Mutating a minibinder against L-2-amino-thiazoline-4-carboxylic acid hydrolase

The target is L-2-amino-thiazoline-4-carboxylic acid hydrolase from Eubacteriales: MFNPNDPVGKATEMAAKLFALIADEVLRNCGEEEGSQIVRKAVRRYGLMRGEAIRANILADGKELTFENAEAYSDYPPNQAWDCESQVEGNCLREVNRVCPFSTAFRALGLEQIGKLYCEEIDLALNQAIFGNIRFERPRLFTDGPDAPCEMIVTKL

The starting minibinder is: GFDVAKAERVVDELERLAKRLGKESDDPQDKKDAKDALKSVRWQRTLLERKKRGLLDSTENFFLELGYERAKEKAAFFEAKLAS

Predicted starting complex, target first:
């Protein structure tokens, strides 16, 4: 059950706002092209670090690297902060977030294009670190409009 | 300290109620809530198993306790819904 006042969600919004303001300053000082590459590299490092830890815990417990286990070994606690629907068919996960504390924070600051740098890199890096060779697709993102959902499709290759 | 066995029984009960609600209710929201609860069951069991092995840090222990309280609340909510 989605709760916009979930404490995990509120903490996530605070972190997202700090990221967005730092990233915006990087773009302002380094130029948009170079600054964006710097920000994306930092986000990718973070996503790889998260995914490597999740993978290590799954394997240390003798479990297989499945979408179900990646969810069960999430580095977020159980929460109600995302309004999410997901489906797994074979080696393919489709996830649609109608509400996400990251996009909520980025919209509140009017820094949606900065937020895009985070959202395009973080889940790709995370899933690459857990599963290795993947195809990653973003058919829809919150930057597509004021009520646009975020959709990702991850295929294990 | 934290009573792992009691927490496991709460999670088992939540799983039972969520499966029943998802099967018996025609309300799409109930089916979504049941599915979300089953995700939480798997996540909470993972934390409980790792707790028994001494693998949780202080932040993770806090999140385990938070998840346990939410599991109790959700189980009570589903039970009331199924009784009506």
């Amino acid at each position: 059950m989605f709760n916009p006042n979930d404490p995990v969600g509120k903490a996530t919004e605070m972190a997202a706002k700090l990221f967005a303001l730092i990233a915006d300053e990087v773009l302002r000082n380094c130029g948009e092209e170079e600054g964006s590459q710097i920000v994306r590299k930092a986000v990718r490092r973070y996503g790889l670090m998260r995914g490597e830890a999740i993978r290590a815990n799954i394997l240390a417990d003798g479990k297989e690297l499945t979408f179900e286990n990646a969810e069960a070994y999430s580095d977020y606690p159980p929460n109600q902060a995302w309004d999410c629907e997901s489906q797994v068919e074979g080696n393919c996960l489709r996830e649609v977030n109608r509400v996400c504390p990251f996009s909520t924070a980025f919209r509140a600051l009017g820094l949606e294009q900065i937020g895009k740098l985070y959202c395009e890199e973080i889940d790709l890096a995370l899933n690459q670190a857990i599963f290795g060779n993947i195809r990653f697709e973003r058919p829809r993102l919150f930057t597509d409009g004021p009520d646009a959902p975020c959709e990702m499709i991850v295929t294990k290759l | 300290g934290f009573d792992v066995a009691k927490a496991e029984r709460v999670v088992d009960e939540l799983e039972r109620l969520a499966k029943r609600l998802g099967k018996e209710s025609d309300d799409p929201q109930d089916k979504k809530d049941a599915k979300d609860a089953l995700k939480s069951v798997r996540w909470q069991r993972t934390l409980l198993e790792r707790k028994k092995r001494g693998l949780l840090d202080s932040t993770e222990n806090f999140f385990l306790e938070l998840g346990y309280e939410r599991a109790k609340e959700k189980a009570a909510f589903f039970e009331a819904k199924l009784a009506s």

Every structure and binding effect described here is a computer prediction, not a measurement.

1. The template, meaning the best design so far, is initially the starting binder. Its Lys32, in helix 2, forms a salt bridge with target Asp83 and a hydrogen bond to the Cys84 backbone, while its loop residue Leu55 grazes target Asp61. What's K32I/L55F likely to do to binding? Result: Likely diminish it. The variant cannot be placed reliably on the target. Isoleucine cannot make lysine's polar contacts, but either mutation could be responsible.

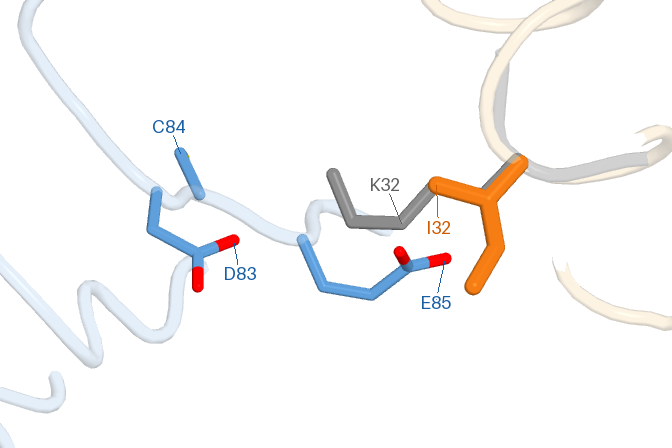
K32I overlaid on the template's pose near target Asp83, Cys84 and Glu85, with the old side chain gray, the new one orange and target residues blue. In every panel, a dashed line is a polar contact in that particular model; the text counts only contacts that most of the models share.

2. Binder Thr46, in helix 2, rests against target Ala72 and Tyr73. Which direction does binding move with T46E? Result: Sharply downward, by prediction. No dependable binding pose emerges. A longer, charged side chain probably fits poorly against this largely nonpolar patch.

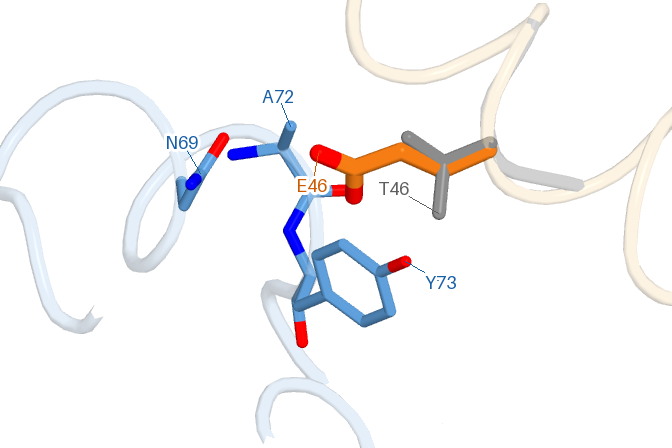
T46E overlaid on the template's pose, beside target Asn69, Ala72 and Tyr73.

3. K32R keeps the positive charge where the binder meets target Asp83 and Cys84. Is it tolerated without loss of affinity? Result: No, predicted affinity is lost. Arg32 forms salt bridges with target Asp83 and Glu85 but gives up the Cys84 backbone hydrogen bond. That suggests lysine's fit along this strand matters more than an extra charge pair.

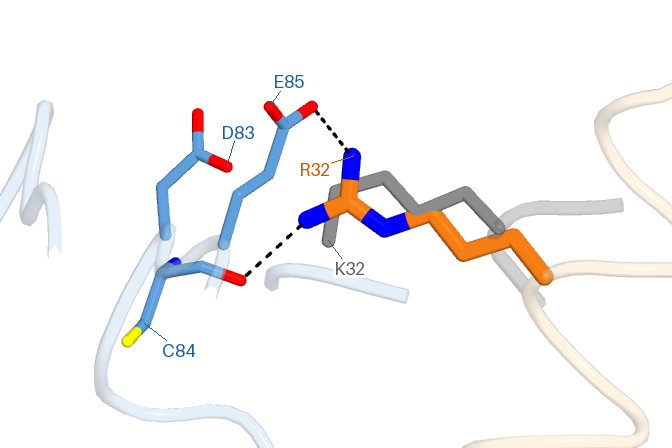
K32R beside target Asp83, Cys84 and Glu85.

4. Binder Lys74, in helix 3, only brushes target Met1 and Gln80. Is K74T favourable or unfavourable for binding? Result: Strongly favourable in the prediction, and this variant becomes the template. Thr74 hydrogen-bonds to target Gln80. Elsewhere, binder Asp36 bonds to the target's Met1 backbone, and binder Phe63 and Arg70 settle against target Tyr76 and Gln80 respectively, although binder Trp43 loses its bond to the target's Ser74 backbone. The shorter side chain may let helix 3 seat better against the target's loops.

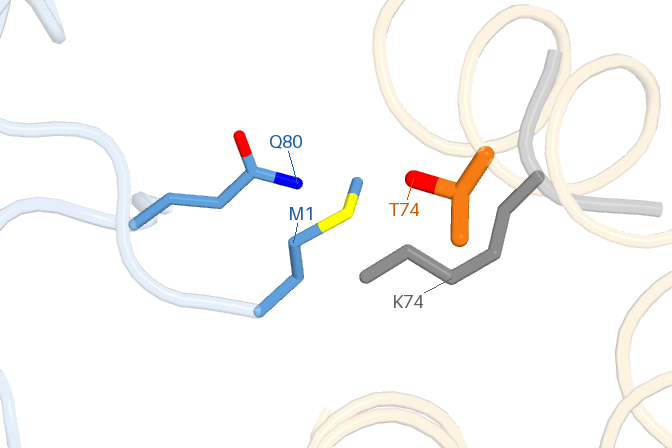
K74T with target Met1 and Gln80.

5. In helix 2, binder Asp36 bonds to the target's Met1 backbone, and binder Lys39 makes a salt bridge with target Glu71 and a hydrogen bond with Ser86. What is the net effect of altering the template to give the D36P/K39I variant? Result: A large net loss in predicted binding. Pro36 hardly reaches Met1, and Ile39 leans on Glu71 with neither polar interaction. Proline also tends to disrupt helices, so both mutations are plausible culprits.

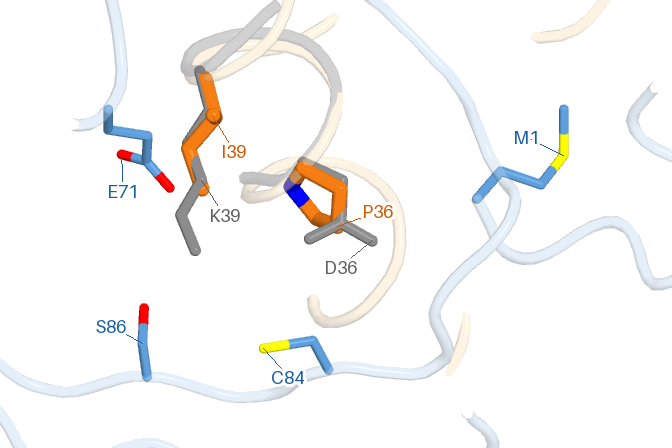
D36P/K39I with target Met1, Glu71, Cys84 and Ser86.

6. Binder Arg70, in helix 3, pairs with target Asp6 and lies against Gln80. Does R70S weaken or strengthen the binder's grip? Result: It weakens the modelled grip. Ser70 makes no lasting contact with the target, presumably because it is too short to span the gap and has no charge to offer Asp6.

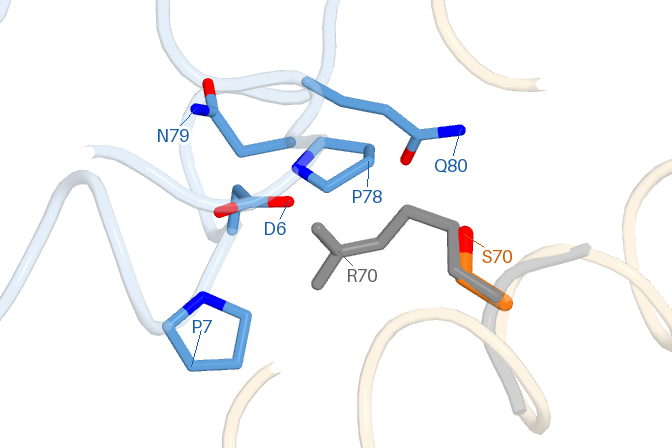
R70S with target Asp6, Pro78 and Gln80.

7. Binder Arg50, in helix 2, lies along target Asn57, hydrogen-bonds to it and forms a salt bridge with Asp61. What's R50H likely to do to binding? Result: Likely diminish it greatly. His50 hydrogen-bonds to target Asp61 and touches Tyr73, but the salt bridge and the Asn57 contacts are gone. A shorter, mostly neutral ring seems a poor substitute for arginine's reach and charge.

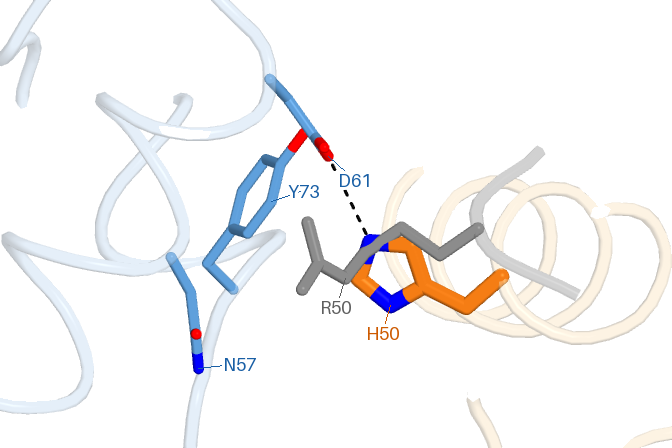
R50H with target Asn57, Asp61 and Tyr73.

8. In the template carrying Thr74, binder Lys32 touches target Glu85 as well as holding Asp83 and the Cys84 backbone. Which direction does binding move with K32R in this setting? Result: Downward, as computed. Arg32 pairs with Glu85 and lets go of both Asp83 and Cys84. As in round 3, arginine appears unable to reproduce lysine's backbone hydrogen bond.

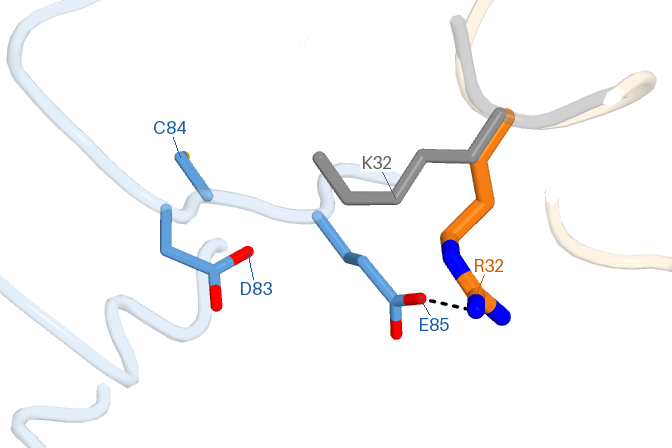
K32R next to target Asp83, Cys84 and Glu85.

9. Binder Leu47, in helix 2, sits against target Pro78. Is L47M tolerated without loss of affinity? Result: Yes, and predicted affinity even improves, so Met47 joins the template. Met47 itself only skims target Ala72 and Tyr73. Binder Ser40 now meets target Pro78, binder Trp43 regains its bond to the target's Ser74 backbone while shedding some packing, and binder Asp33 replaces Asp36 in bonding to target Met1. The benefit may be indirect, with flexible methionine letting its neighbours settle differently.

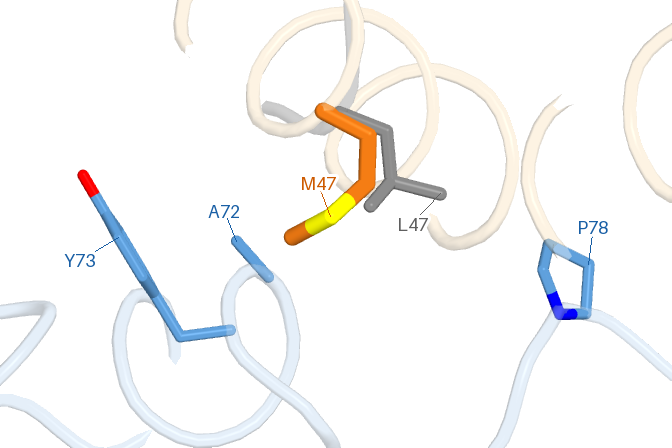
L47M with target Ala72, Tyr73 and Pro78.

10. Binder Leu38, in helix 2, has no persistent contact with the target. Is L38G favourable or unfavourable for binding? Result: Neither; it looks neutral in the prediction, and the template keeps leucine. Gly38 also stays clear of the target. Glycine usually costs a helix some stability, but no binding penalty shows at this position.

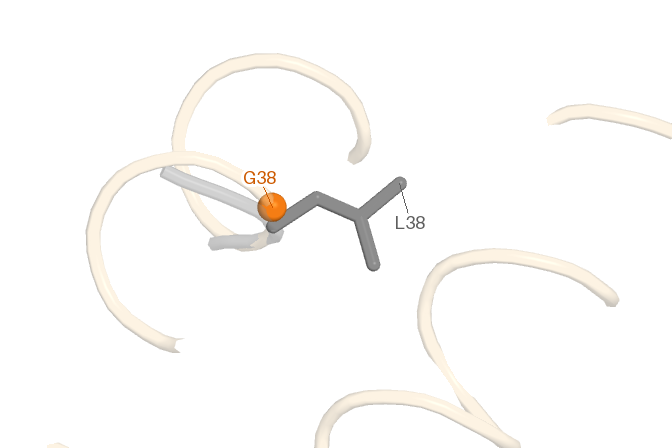
L38G, with no target residue close enough to draw.

11. Binder Phe77, in helix 3, lies against target Met1. What is the net effect on binding of F77L? Result: No net effect is predicted, and the template is unchanged. Leu77 keeps the Met1 contact, which suggests that a hydrophobic side chain is enough here, with or without a ring.

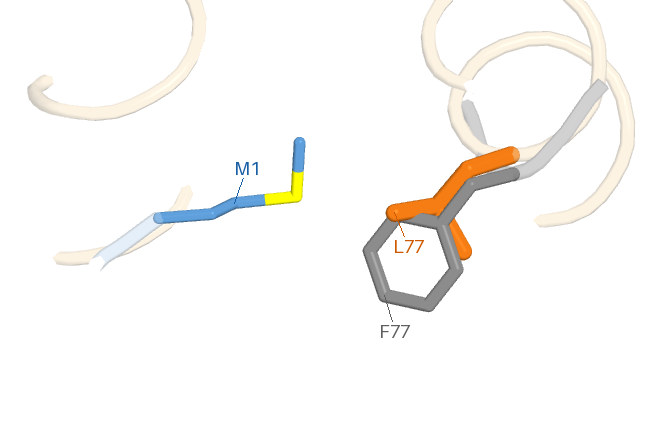
F77L beside target Met1.

12. Binder Trp43, in helix 2, nestles against target Ala72, Pro77 and Pro78 and hydrogen-bonds to the Ser74 backbone. Does W43F weaken or strengthen the binder's grip? Result: It is expected to weaken it. Phe43 touches target Ser74, Tyr76 and both prolines, but loses Ala72 and the hydrogen bond. The smaller ring may sit differently in this site, though this round cannot say which loss matters.

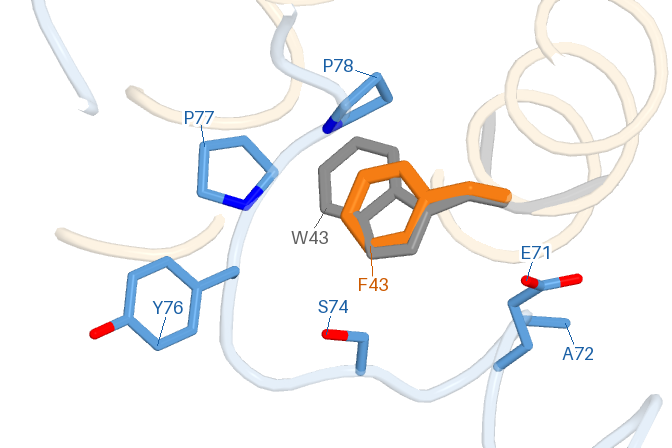
W43F among target Ala72, Ser74, Tyr76, Pro77 and Pro78.

13. Binder Lys39 holds target Glu71 and Ser86, while binder Leu55 sits at the fringe near target Asp61. What's K39R/L55T likely to do to binding? Result: Likely diminish it. Arg39 keeps the Glu71 salt bridge but misses Ser86, and Thr55 makes no regular contact. Binder Arg50 also loses its polar links to target Asn57 and Asp61. Those losses could explain the drop, but the two mutations cannot be judged separately.

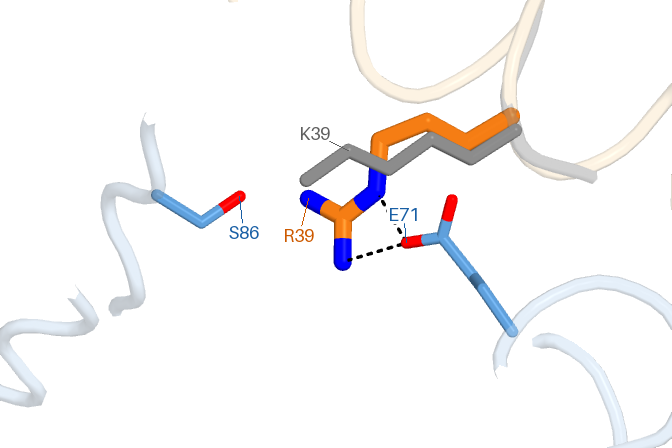
K39R with target Glu71 and Ser86.

14. W43I puts a branched aliphatic side chain where the binder's tryptophan meets target Ala72, Ser74, Pro77 and Pro78. Which direction does binding move? Result: Nowhere; predicted binding stays about flat, and the template retains Trp43. Ile43 contacts Ala72 and Pro78, and binder Met47 now reaches Pro78 too. The Ser74 hydrogen bond therefore looks dispensable. Tryptophan and isoleucine both touch Ala72 whereas phenylalanine does not, so that packing may be what counts.

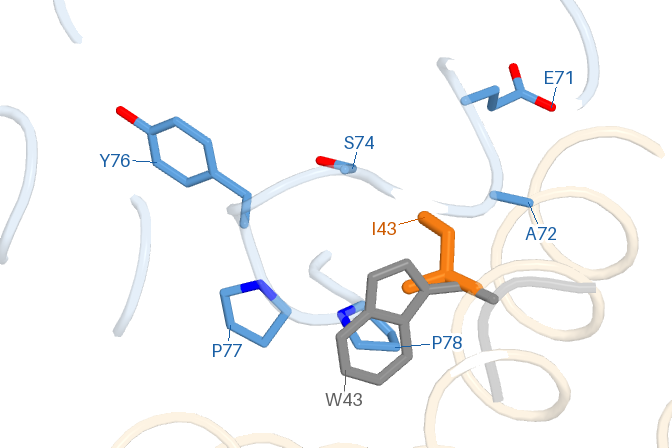
W43I among target Ala72, Ser74, Tyr76, Pro77 and Pro78.

15. Binder Arg53, late in helix 2, forms a salt bridge with target Asp61. Is R53K tolerated without loss of affinity? Result: Yes, with computed affinity essentially unchanged, though the mutation is not carried forward. Lys53 has no stable hold on the target. The bridge is perhaps expendable because binder Arg50 already engages Asp61.

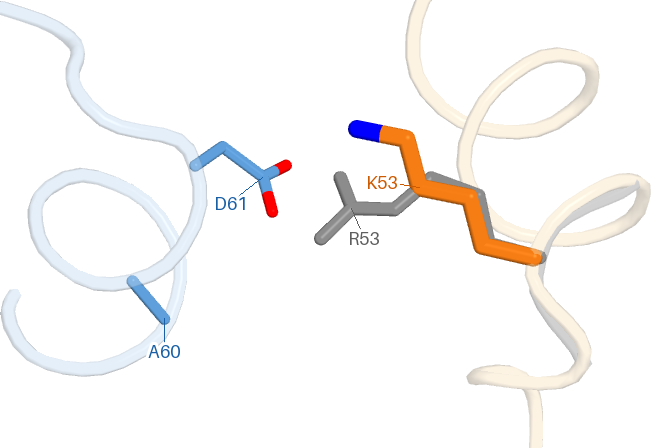
R53K near target Ala60 and Asp61.

16. T46W places an aromatic side chain where the binder's threonine meets target Ala72 and Tyr73. Is it favourable or unfavourable for binding? Result: Strongly unfavourable, by prediction. The variant has no trustworthy bound arrangement, so its contacts are unknown. Together with round 2, this suggests there is little room for a larger side chain, whether charged or hydrophobic.

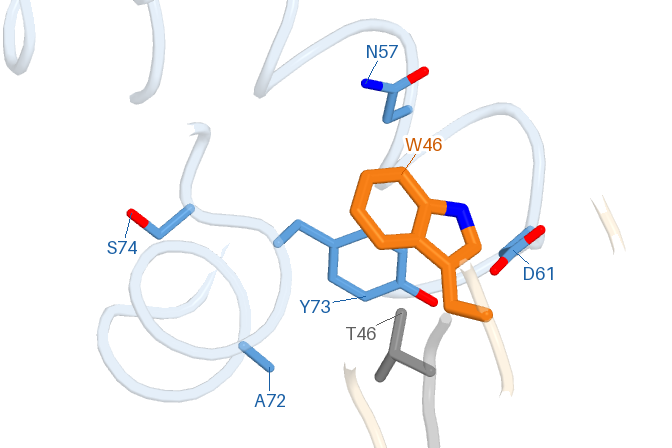
T46W overlaid on the template's pose, near target Asn57, Asp61, Ala72 and Tyr73.

17. R50K preserves the positive charge where the binder grips target Asn57 and Asp61. What is its net effect on binding? Result: A large net loss is predicted. Lys50 only grazes Asn57 and forms no salt bridge with Asp61. Charge alone seems insufficient: arginine's broad guanidinium group can engage both residues at once, which neither lysine nor histidine manages.

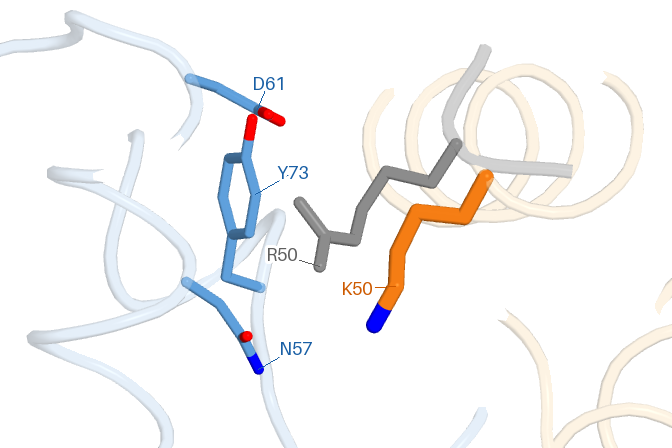
R50K with target Asn57, Asp61 and Tyr73.

18. Binder Lys35, in helix 2, hydrogen-bonds to the target's Ser86 backbone, while binder Gly67, in helix 3, has no consistent contact. Does K35S/G67V weaken or strengthen the binder's grip? Result: It strengthens the predicted grip, and both mutations enter the template. Ser35 gives up the Ser86 bond, while Val67 presses against target Pro78. The new hydrophobic contact is a plausible source of the gain, but neither mutation is tested alone.

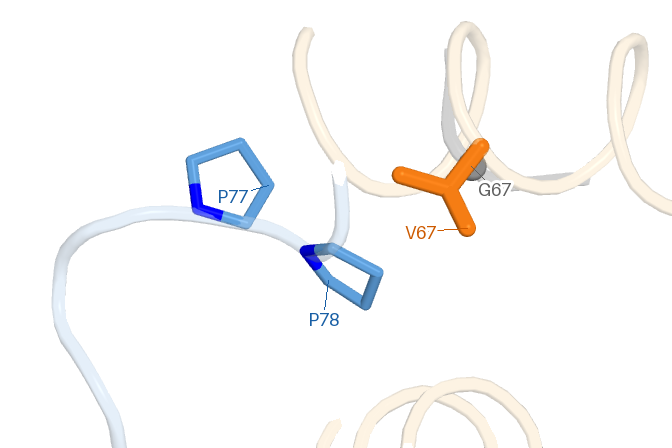
G67V beside target Pro77 and Pro78.

The best design overall carries K35S/L47M/G67V/K74T and is predicted to bind far better than the start: GFDVAKAERVVDELERLAKRLGKESDDPQDKKDASDALKSVRWQRTMLERKKRGLLDSTENFFLELVYERAKETAAFFEAKLAS

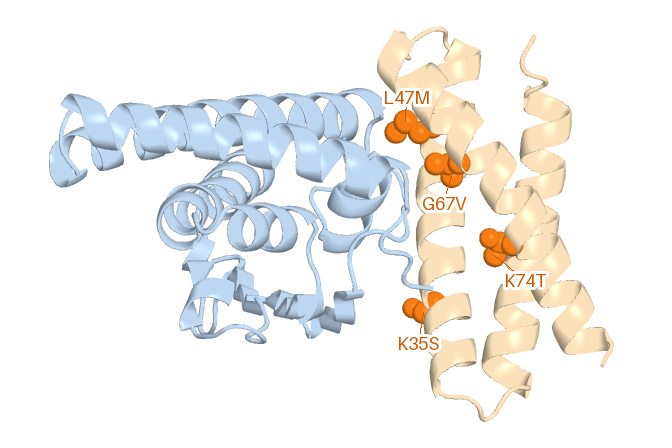
The final complex, with the target pale blue, the binder pale orange and the side chains of K35S/L47M/G67V/K74T as orange spheres.

What does this target want from a binder? The predictions favour particular positive side chains facing its acidic residues. Binder Arg50 is the clearest case, spanning target Asn57 and Asp61, and binder Arg70 serves target Asp6. Binder position 32 prefers lysine, which reaches the target's Cys84 backbone. Binder Lys39, between target Glu71 and Ser86, also looks worth keeping, although it is only changed alongside other mutations.

In the middle of the interface, the predictions favour a close fit: a small threonine at binder position 46 against target Ala72 and Tyr73, and tryptophan or isoleucine at 43 against target Ala72 and Pro78. They also favour binder Met47, the Ser35 and Val67 combination, and especially threonine over lysine at 74, even though its bond to target Gln80 does not persist in the final model. Binder positions 38, 53 and 77 accept the substitutions tried.

The changes to avoid, by these predictions, are larger side chains at binder position 46, histidine or lysine at 50, arginine at 32, phenylalanine at 43, serine at 70 and the D36P/K39I pair. Even a swap between lysine and arginine deserves a check of which hydrogen bonds survive.